# Mutating a minibinder against a DipZ thioredoxin-like domain

The target was a DipZ thioredoxin-like C-terminal domain-containing protein from unclassified Nitrososphaerota, possibly just one domain of it.

Target sequence: MKQDHFYLVGQWKNFSDRMQTVSYNGTIILPYYAKDVHIVAAGSYTDIQILLDGKAIAVNDSGLDLKNGTAHISEHRLYNIVSSEQVGSHILTIIAHQGCQIYTFTFG

Starting binder: DIKEKMKRYLAIAKEKGLPNSIILTANGFLTIRDAVENGGENPEIVEKILEEMFKNVKERMKKYIEDLQ

Here is the predicted structure of the unmutated complex.
């Protein structure tokens, strides 16, 4: 229940294989215990903004696909969002702009 | 009113060109708060994150404003 469950805030449209933000920016709140977090996502030149534990994600925790806490989503692929040096418990906040499609999360 | 304070912080941060980390956190807070008010679920963890976001922005805004004065 607590770790590795996610909470959707805002309007999301559910498909059989993905979730898509609708007319408002959609937010995902994801408590996790891991070192790395990846997402499988797609969109049309859209962005997701990343906060960790209620603040802008630190450079040392930023995944390879983040620049200044932002990942640009277009191609349907795996995006490396969090890449911490040590495994730990955190709460990830993803603010997905309209049209962003989220398929799944993976943890390392 | 925490929401109105955050709106003011966001406006000041944008006007003064403060770091994107402040703007990102403040905008995220308002996005989540608006979504919750529009009939979304409001689990305890969502309120916890909103509290942390406000705390972080408030702390940074006070320091930055004090350093400017």
């Amino acid at each position: 229940m607590k770790q590795d469950h996610f909470y959707l805030v805002g309007q999301w449209k559910n498909f059989s294989d993905r979730m898509q933000t609708v007319s408002y920016n959609g937010t995902i709140i994801l408590p996790y215990y891991a070192k790395d977090v990846h997402i499988v996502a797609a969109g049309s030149y859209t962005d997701i903004q990343i906060l960790l534990d209620g603040k802008a994600i630190a450079v040392n925790d930023s995944g390879l696909d983040l620049k200044n806490g932002t990942a640009h989503i277009s191609e349907h692929r795996l995006y490396n969002i969090v890449s911490s040096e040590q495994v730990g418990s955190h709460i990830l906040t993803i603010i997905a702009h309209q049209g962003c499609q989220i398929y799944t999360f993976t943890f390392g | 009113d925490i929401k109105e304070k955050m709106k003011r912080y966001l406006a000041i941060a944008k006007e003064k060109g403060l770091p994107n980390s402040i703007i990102l956190t403040a905008n995220g807070f308002l996005t989540i708060r608006d979504a919750v008010e529009n009939g979304g679920e409001n689990p305890e963890i969502v309120e916890k994150i909103l509290e942390e976001m406000f705390k972080n922005v408030k702390e940074r805004m006070k320091k930055y404003i004090e350093d400017l004065q």

All structures and effects on binding described here were computed from models of the interface, not measured.

## Helices 2 and 3 against the target's strands and loops

The first variant carried T25V in binder helix 2, where the threonine had rested on target L51. It passed as a predicted gain in affinity and became the best design so far. V25 lay against K55 and A56 in a target loop, while binder V46 lost contact with target I29 and binder N56 lost its hydrogen bond to the backbone of target G54. Valine resembles threonine with a methyl in place of the hydroxyl, so it was probably easier to bury there.

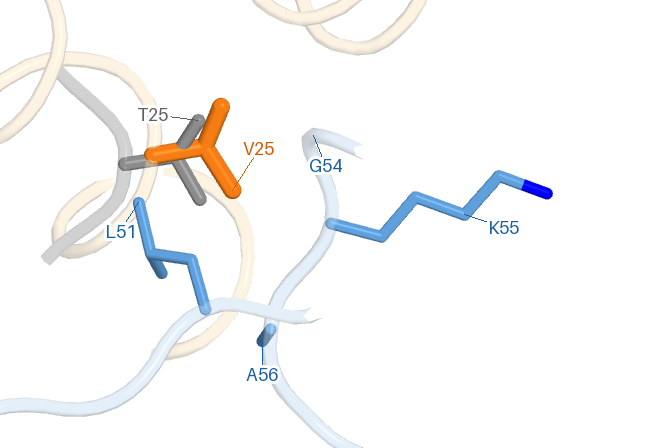
T25V beside target L51, G54, K55 and A56, with the old side chain in gray, the new one in orange and target residues in blue. Each close-up shows one of several predicted models, with close polar atoms joined by dashes; the discussion ignores those that don't recur across predictions.

Next came I49N in binder helix 3, where the isoleucine had touched target D53, G54 and I91. The binder was predicted to bind far worse, and no reliable pose emerged. An amide needs hydrogen-bond partners, which the greasy side chain of target I91 could not have supplied.

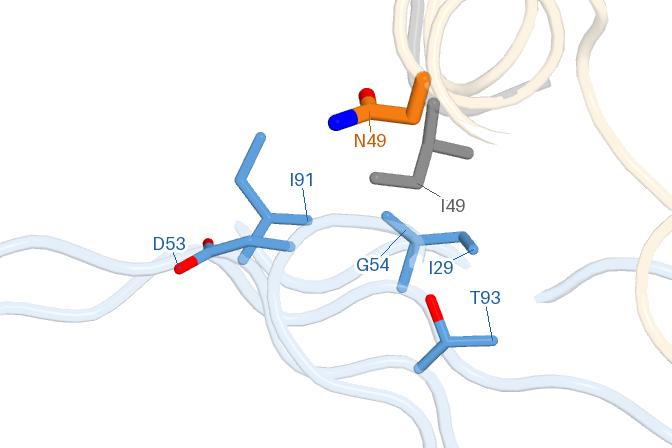
I49N overlaid on the earlier pose, near target I29, D53, G54, I91 and T93.

V25S and E52R were tried together. Binder V25 had lain on target K55 and A56, and E52, in helix 3, had only grazed target D53 and G54. The variant brought a large predicted loss of affinity and could not be placed with confidence. Serine may have removed useful nonpolar surface, but the two mutations could not be judged separately.

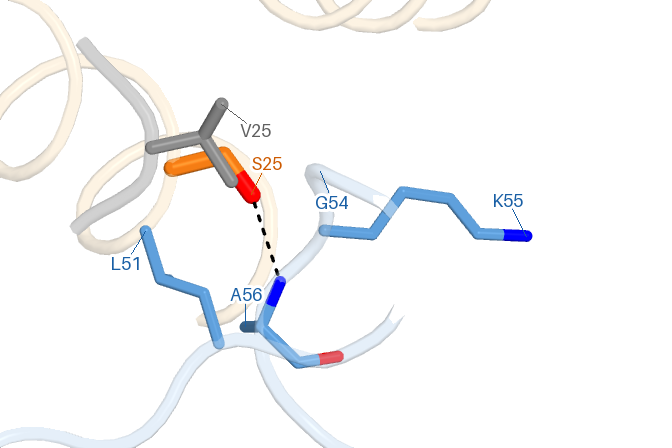
V25S near target L51, G54, K55 and A56.

Another variant paired V36F in binder helix 2 with V46L in helix 3. V36 had brushed target V9, and V46 had sat firmly against it. Binding was expected to weaken sharply, and the model found no convincing complex. Both mutations added bulk near the same strand residue, so either might have crowded it.

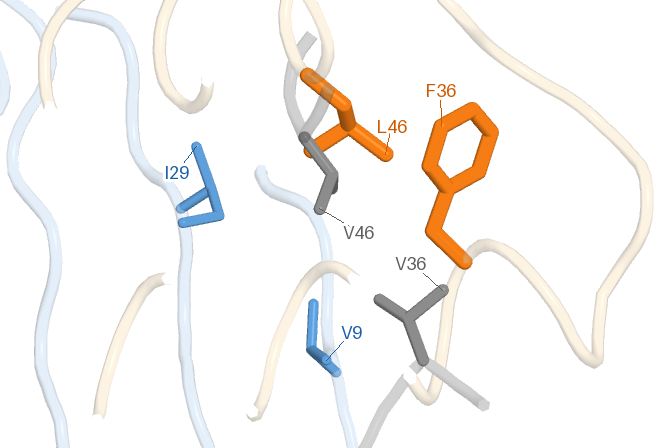
V46L and V36F near target V9 and I29.

A35F replaced a helix 2 alanine that also rested on target V9. After this mutation the binder was predicted to hold on much more loosely, with no dependable pose. A phenyl ring probably needed more room than the methyl had occupied.

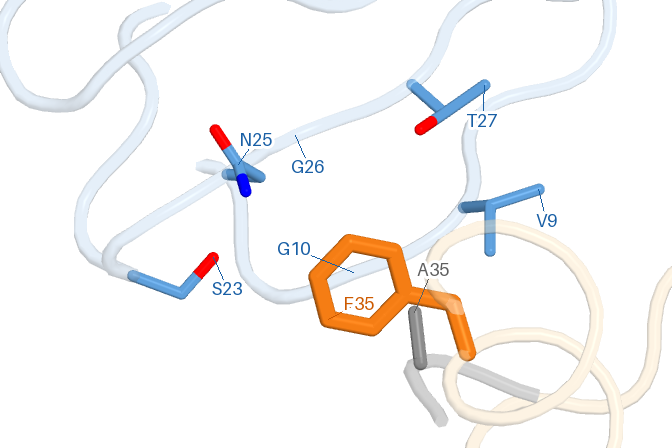
A35F with target V9, G10, S23, N25, G26 and T27.

I49V and E52M changed neighbouring turns of binder helix 3, where I49 had contacted target D53, G54 and I91 and E52 had skimmed D53 and G54. The predicted effect was beneficial, and both were carried forward. V49 packed on target I29, M52 lay against target D53, and binder V46 regained its contact with I29. The smaller valine may have let the helix settle onto the strand, and methionine removed a negative charge beside an aspartate. Neither was tested alone, so the gain belonged to the pair.

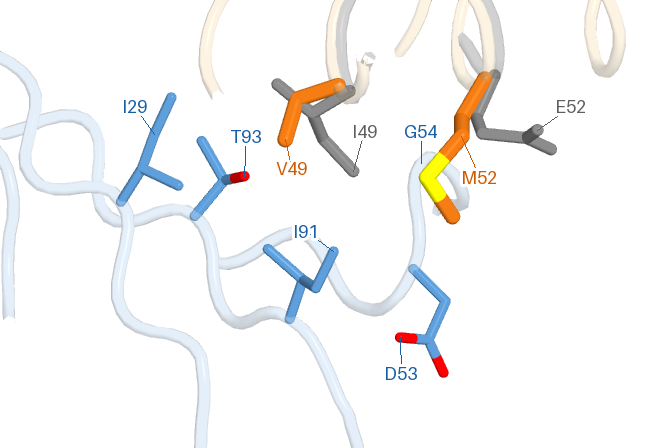
I49V and E52M among target I29, D53, G54, I91 and T93.

M52N then altered the binder methionine lying on target D53. The model flagged affinity as sharply down and gave no trustworthy pose. Polarity alone was an unlikely explanation, since earlier designs had docked with glutamate here. Asparagine is shorter than either residue and less suited to a helix, which may have mattered more.

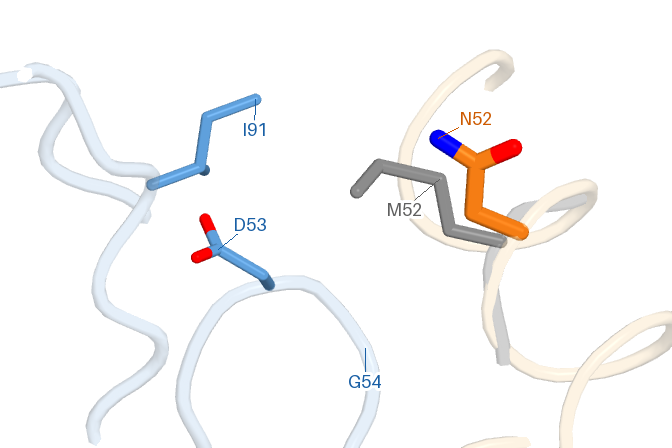
M52N overlaid on the earlier pose, near target D53, G54 and I91.

A35L returned to the helix 2 alanine, which by then only lightly touched target V9 and G10. The binder ended up with far weaker predicted binding and no well-defined placement. Together with the phenylalanine result, this suggested that a light contact did not mean there was space for a large side chain.

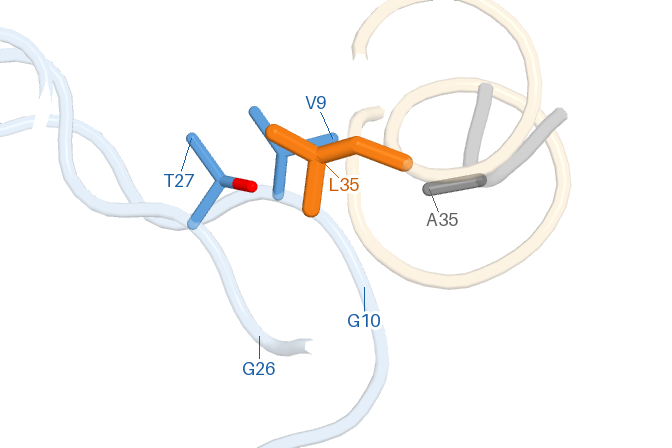
A35L overlaid on the earlier pose, beside target V9, G10, G26 and T27.

V25L lengthened the binder side chain resting on target K55 and A56. The variant showed a predicted loss of affinity. L25 reached target L51, G54 and K55 but no longer A56. Binder M53 picked up target L51, and the hydrogen bond from binder N56 to the target G54 backbone returned. These contacts did not explain the loss, though valine's compact shape may simply have fitted better.

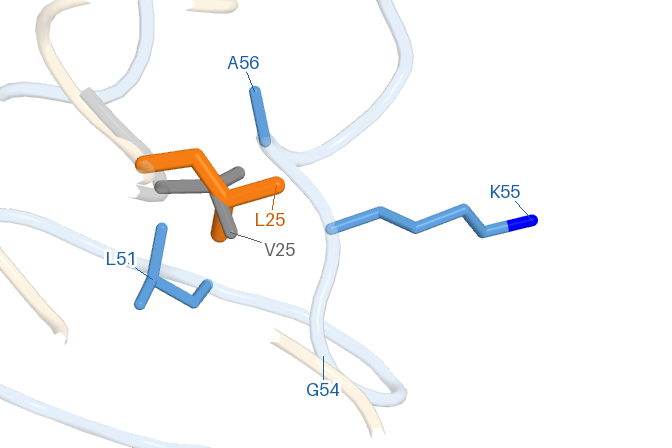
V25L beside target L51, G54, K55 and A56.

## The binder loop and the face toward target L51

E41D shortened a glutamate in the loop between binder helices 2 and 3 that had made no lasting contact with the target. Binding was expected to fall steeply, and no confident complex was found. The contacts offered no reason. One possibility was a change in the shape of the loop, which also held binder P43 near target Y7.

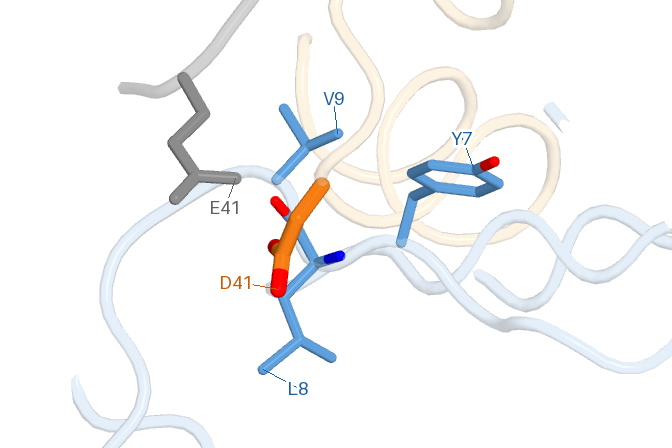
E41D overlaid on the earlier pose, near target Y7, L8 and V9.

V25W was combined with M53D. Binder V25 had touched target K55 and A56, and M53, in helix 3, had lain on target G54. The binder was predicted to attach much more loosely, and its position was left uncertain. Tryptophan may have been too large, or the new aspartate may have been poorly tolerated near the target's own D53.

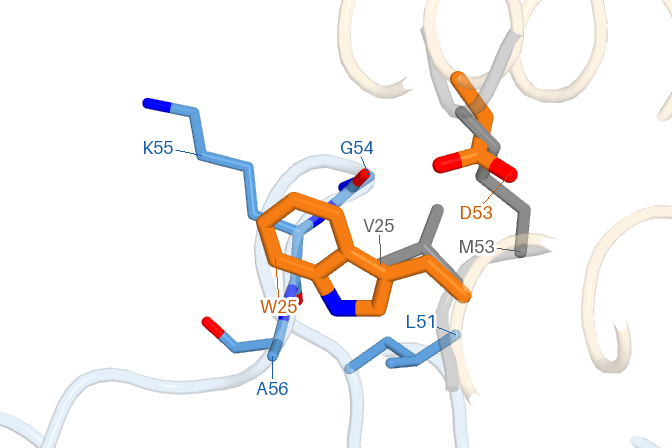
V25W and M53D overlaid on the earlier pose, near target L51, G54, K55 and A56.

G28A added a methyl to binder helix 2, where the glycine had made only glancing contact with target I95. The computed effect was favorable, and this became the best design so far. A28 packed on target L51, and binder V25 now reached L51 too. The methyl probably filled a small gap beside that leucine, and alanine also tends to steady a helix better than glycine.

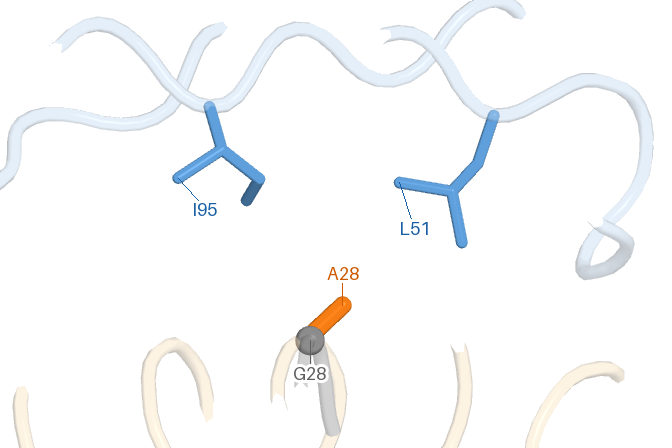
G28A with target L51 and I95.

## The edges of the interface and the helix 3 contacts

E66P changed a loop residue near the binder's C-terminus that had no persistent target contact. Predicted affinity went up, and the mutation was kept. P66 also stayed clear of the target, although binder V25 regained contact with target A56. Proline might have restrained the tail, but no direct interaction accounted for the gain.

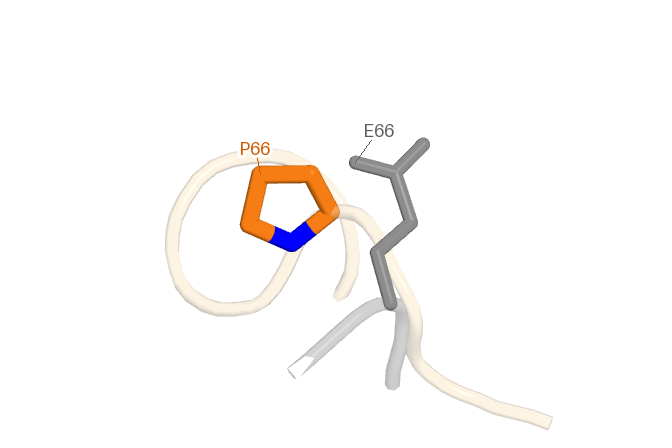
E66P, with the old binder overlaid on the new pose and no target residue near enough to draw.

N56Q added a methylene to the helix 3 asparagine that lay against target K55. The binder came out far worse in predicted binding. Q56 still touched K55, but binder V25 lost target A56. The longer side chain may have disturbed the fit against this target loop, although that was a small visible change for so large a drop.

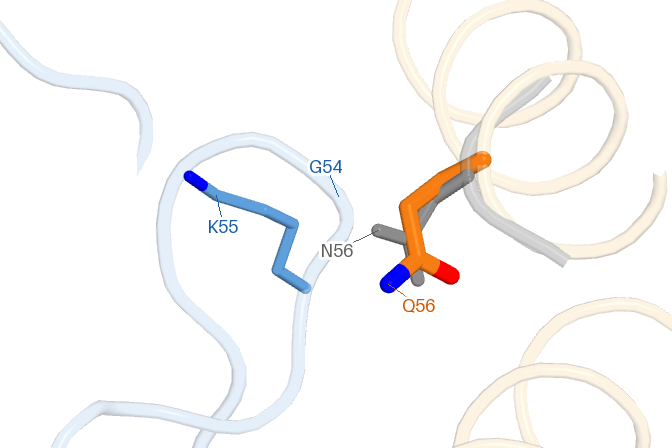
N56Q beside target G54 and K55.

N20D placed a negative charge in binder helix 2, at a position with no stable target contact. The variant was predicted to bind about as well as before and was not kept. D20 also stayed away from the target, which probably left the charge facing solvent.

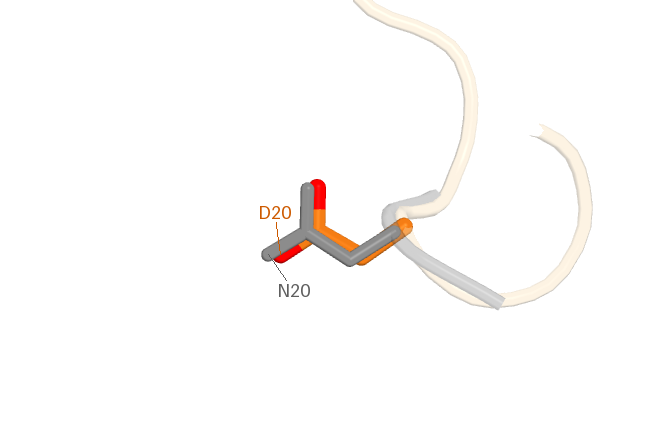
N20D, with no target residue near enough to draw.

L24I altered a helix 2 leucine that had packed on target Q49, L51 and A56. Binding was expected to stay about the same, and leucine was retained. I24 kept Q49 and L51 but not A56, suggesting that either nonpolar shape could cover the important part of this patch.

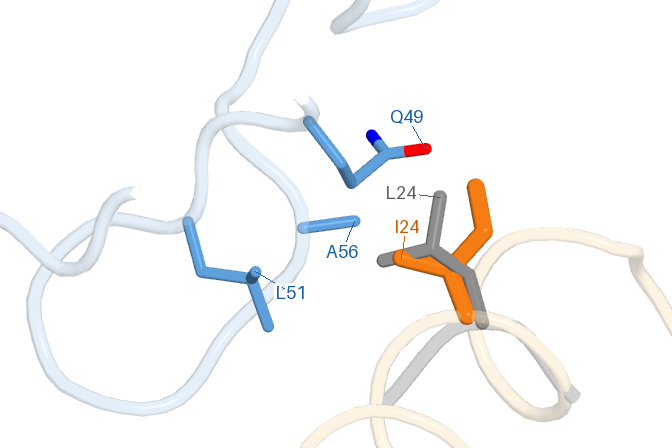
L24I against target Q49, L51 and A56.

V46K and N56S were introduced together in binder helix 3. V46 had sat on target V9 and I29, and N56 on target K55. The model predicted much looser binding and settled on no reliable pose. Burying a lysine against nonpolar strand residues was a plausible cause, but a contribution from the serine could not be excluded.

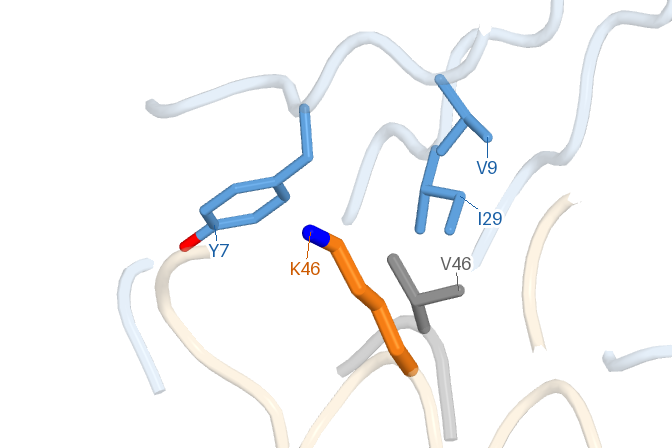
V46K near target Y7, V9 and I29.

## What the target wants from a binder

The best design overall carried T25V, G28A, I49V, E52M and E66P. It had a confidently modelled interface and was predicted to bind far better than the starting binder.

Final binder: DIKEKMKRYLAIAKEKGLPNSIILVANAFLTIRDAVENGGENPEIVEKVLEMMFKNVKERMKKYIPDLQ

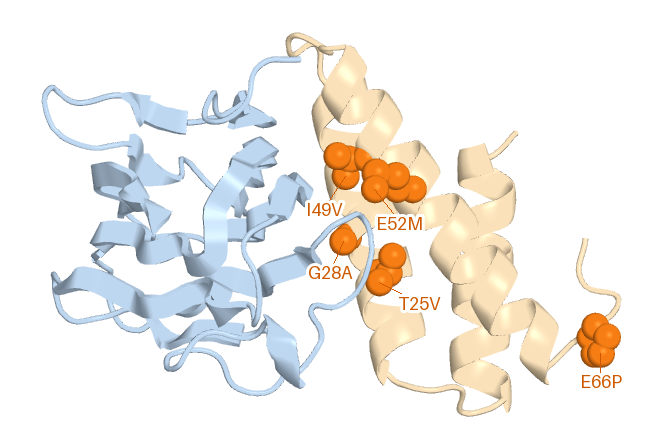
The whole final complex, with the target in pale blue, the binder in pale orange and side chains that differ from the start as orange spheres.

The predictions favored compact nonpolar side chains on two patches. Around target L51, binder helix 2 supplied L24, V25 and A28, with L24 also reaching target Q49 and A56, and V25 reaching target K55 and A56. Valine was preferred to threonine or leucine at 25 and alanine to glycine at 28, while leucine and isoleucine served about equally at 24.

On the other patch, binder I45, V46 and V49 together covered target Y7, V9, I29, P31 and I91. They were flanked by binder P43 on target Y7, I32 on target T27 and K48 on target I91. Of these, only 46 and 49 were varied, and the best design had valine at both.

Along the target's D53–K55 loop, the model favored keeping binder M52, M53 and N56. Methionine at 52 gained only in company with V49, and the hydrogen bond from N56 was not needed for better predicted binding. Away from the contacts, proline was preferred at binder position 66 and glutamate at 41, for unclear reasons.

The predictions argued against large side chains at binder position 35, asparagine at 49 or 52, glutamine at 56 and aspartate at 41. Paired mutations gave weaker grounds for avoiding serine or tryptophan at 25, extra bulk or charge near target V9, and an acid at binder position 53.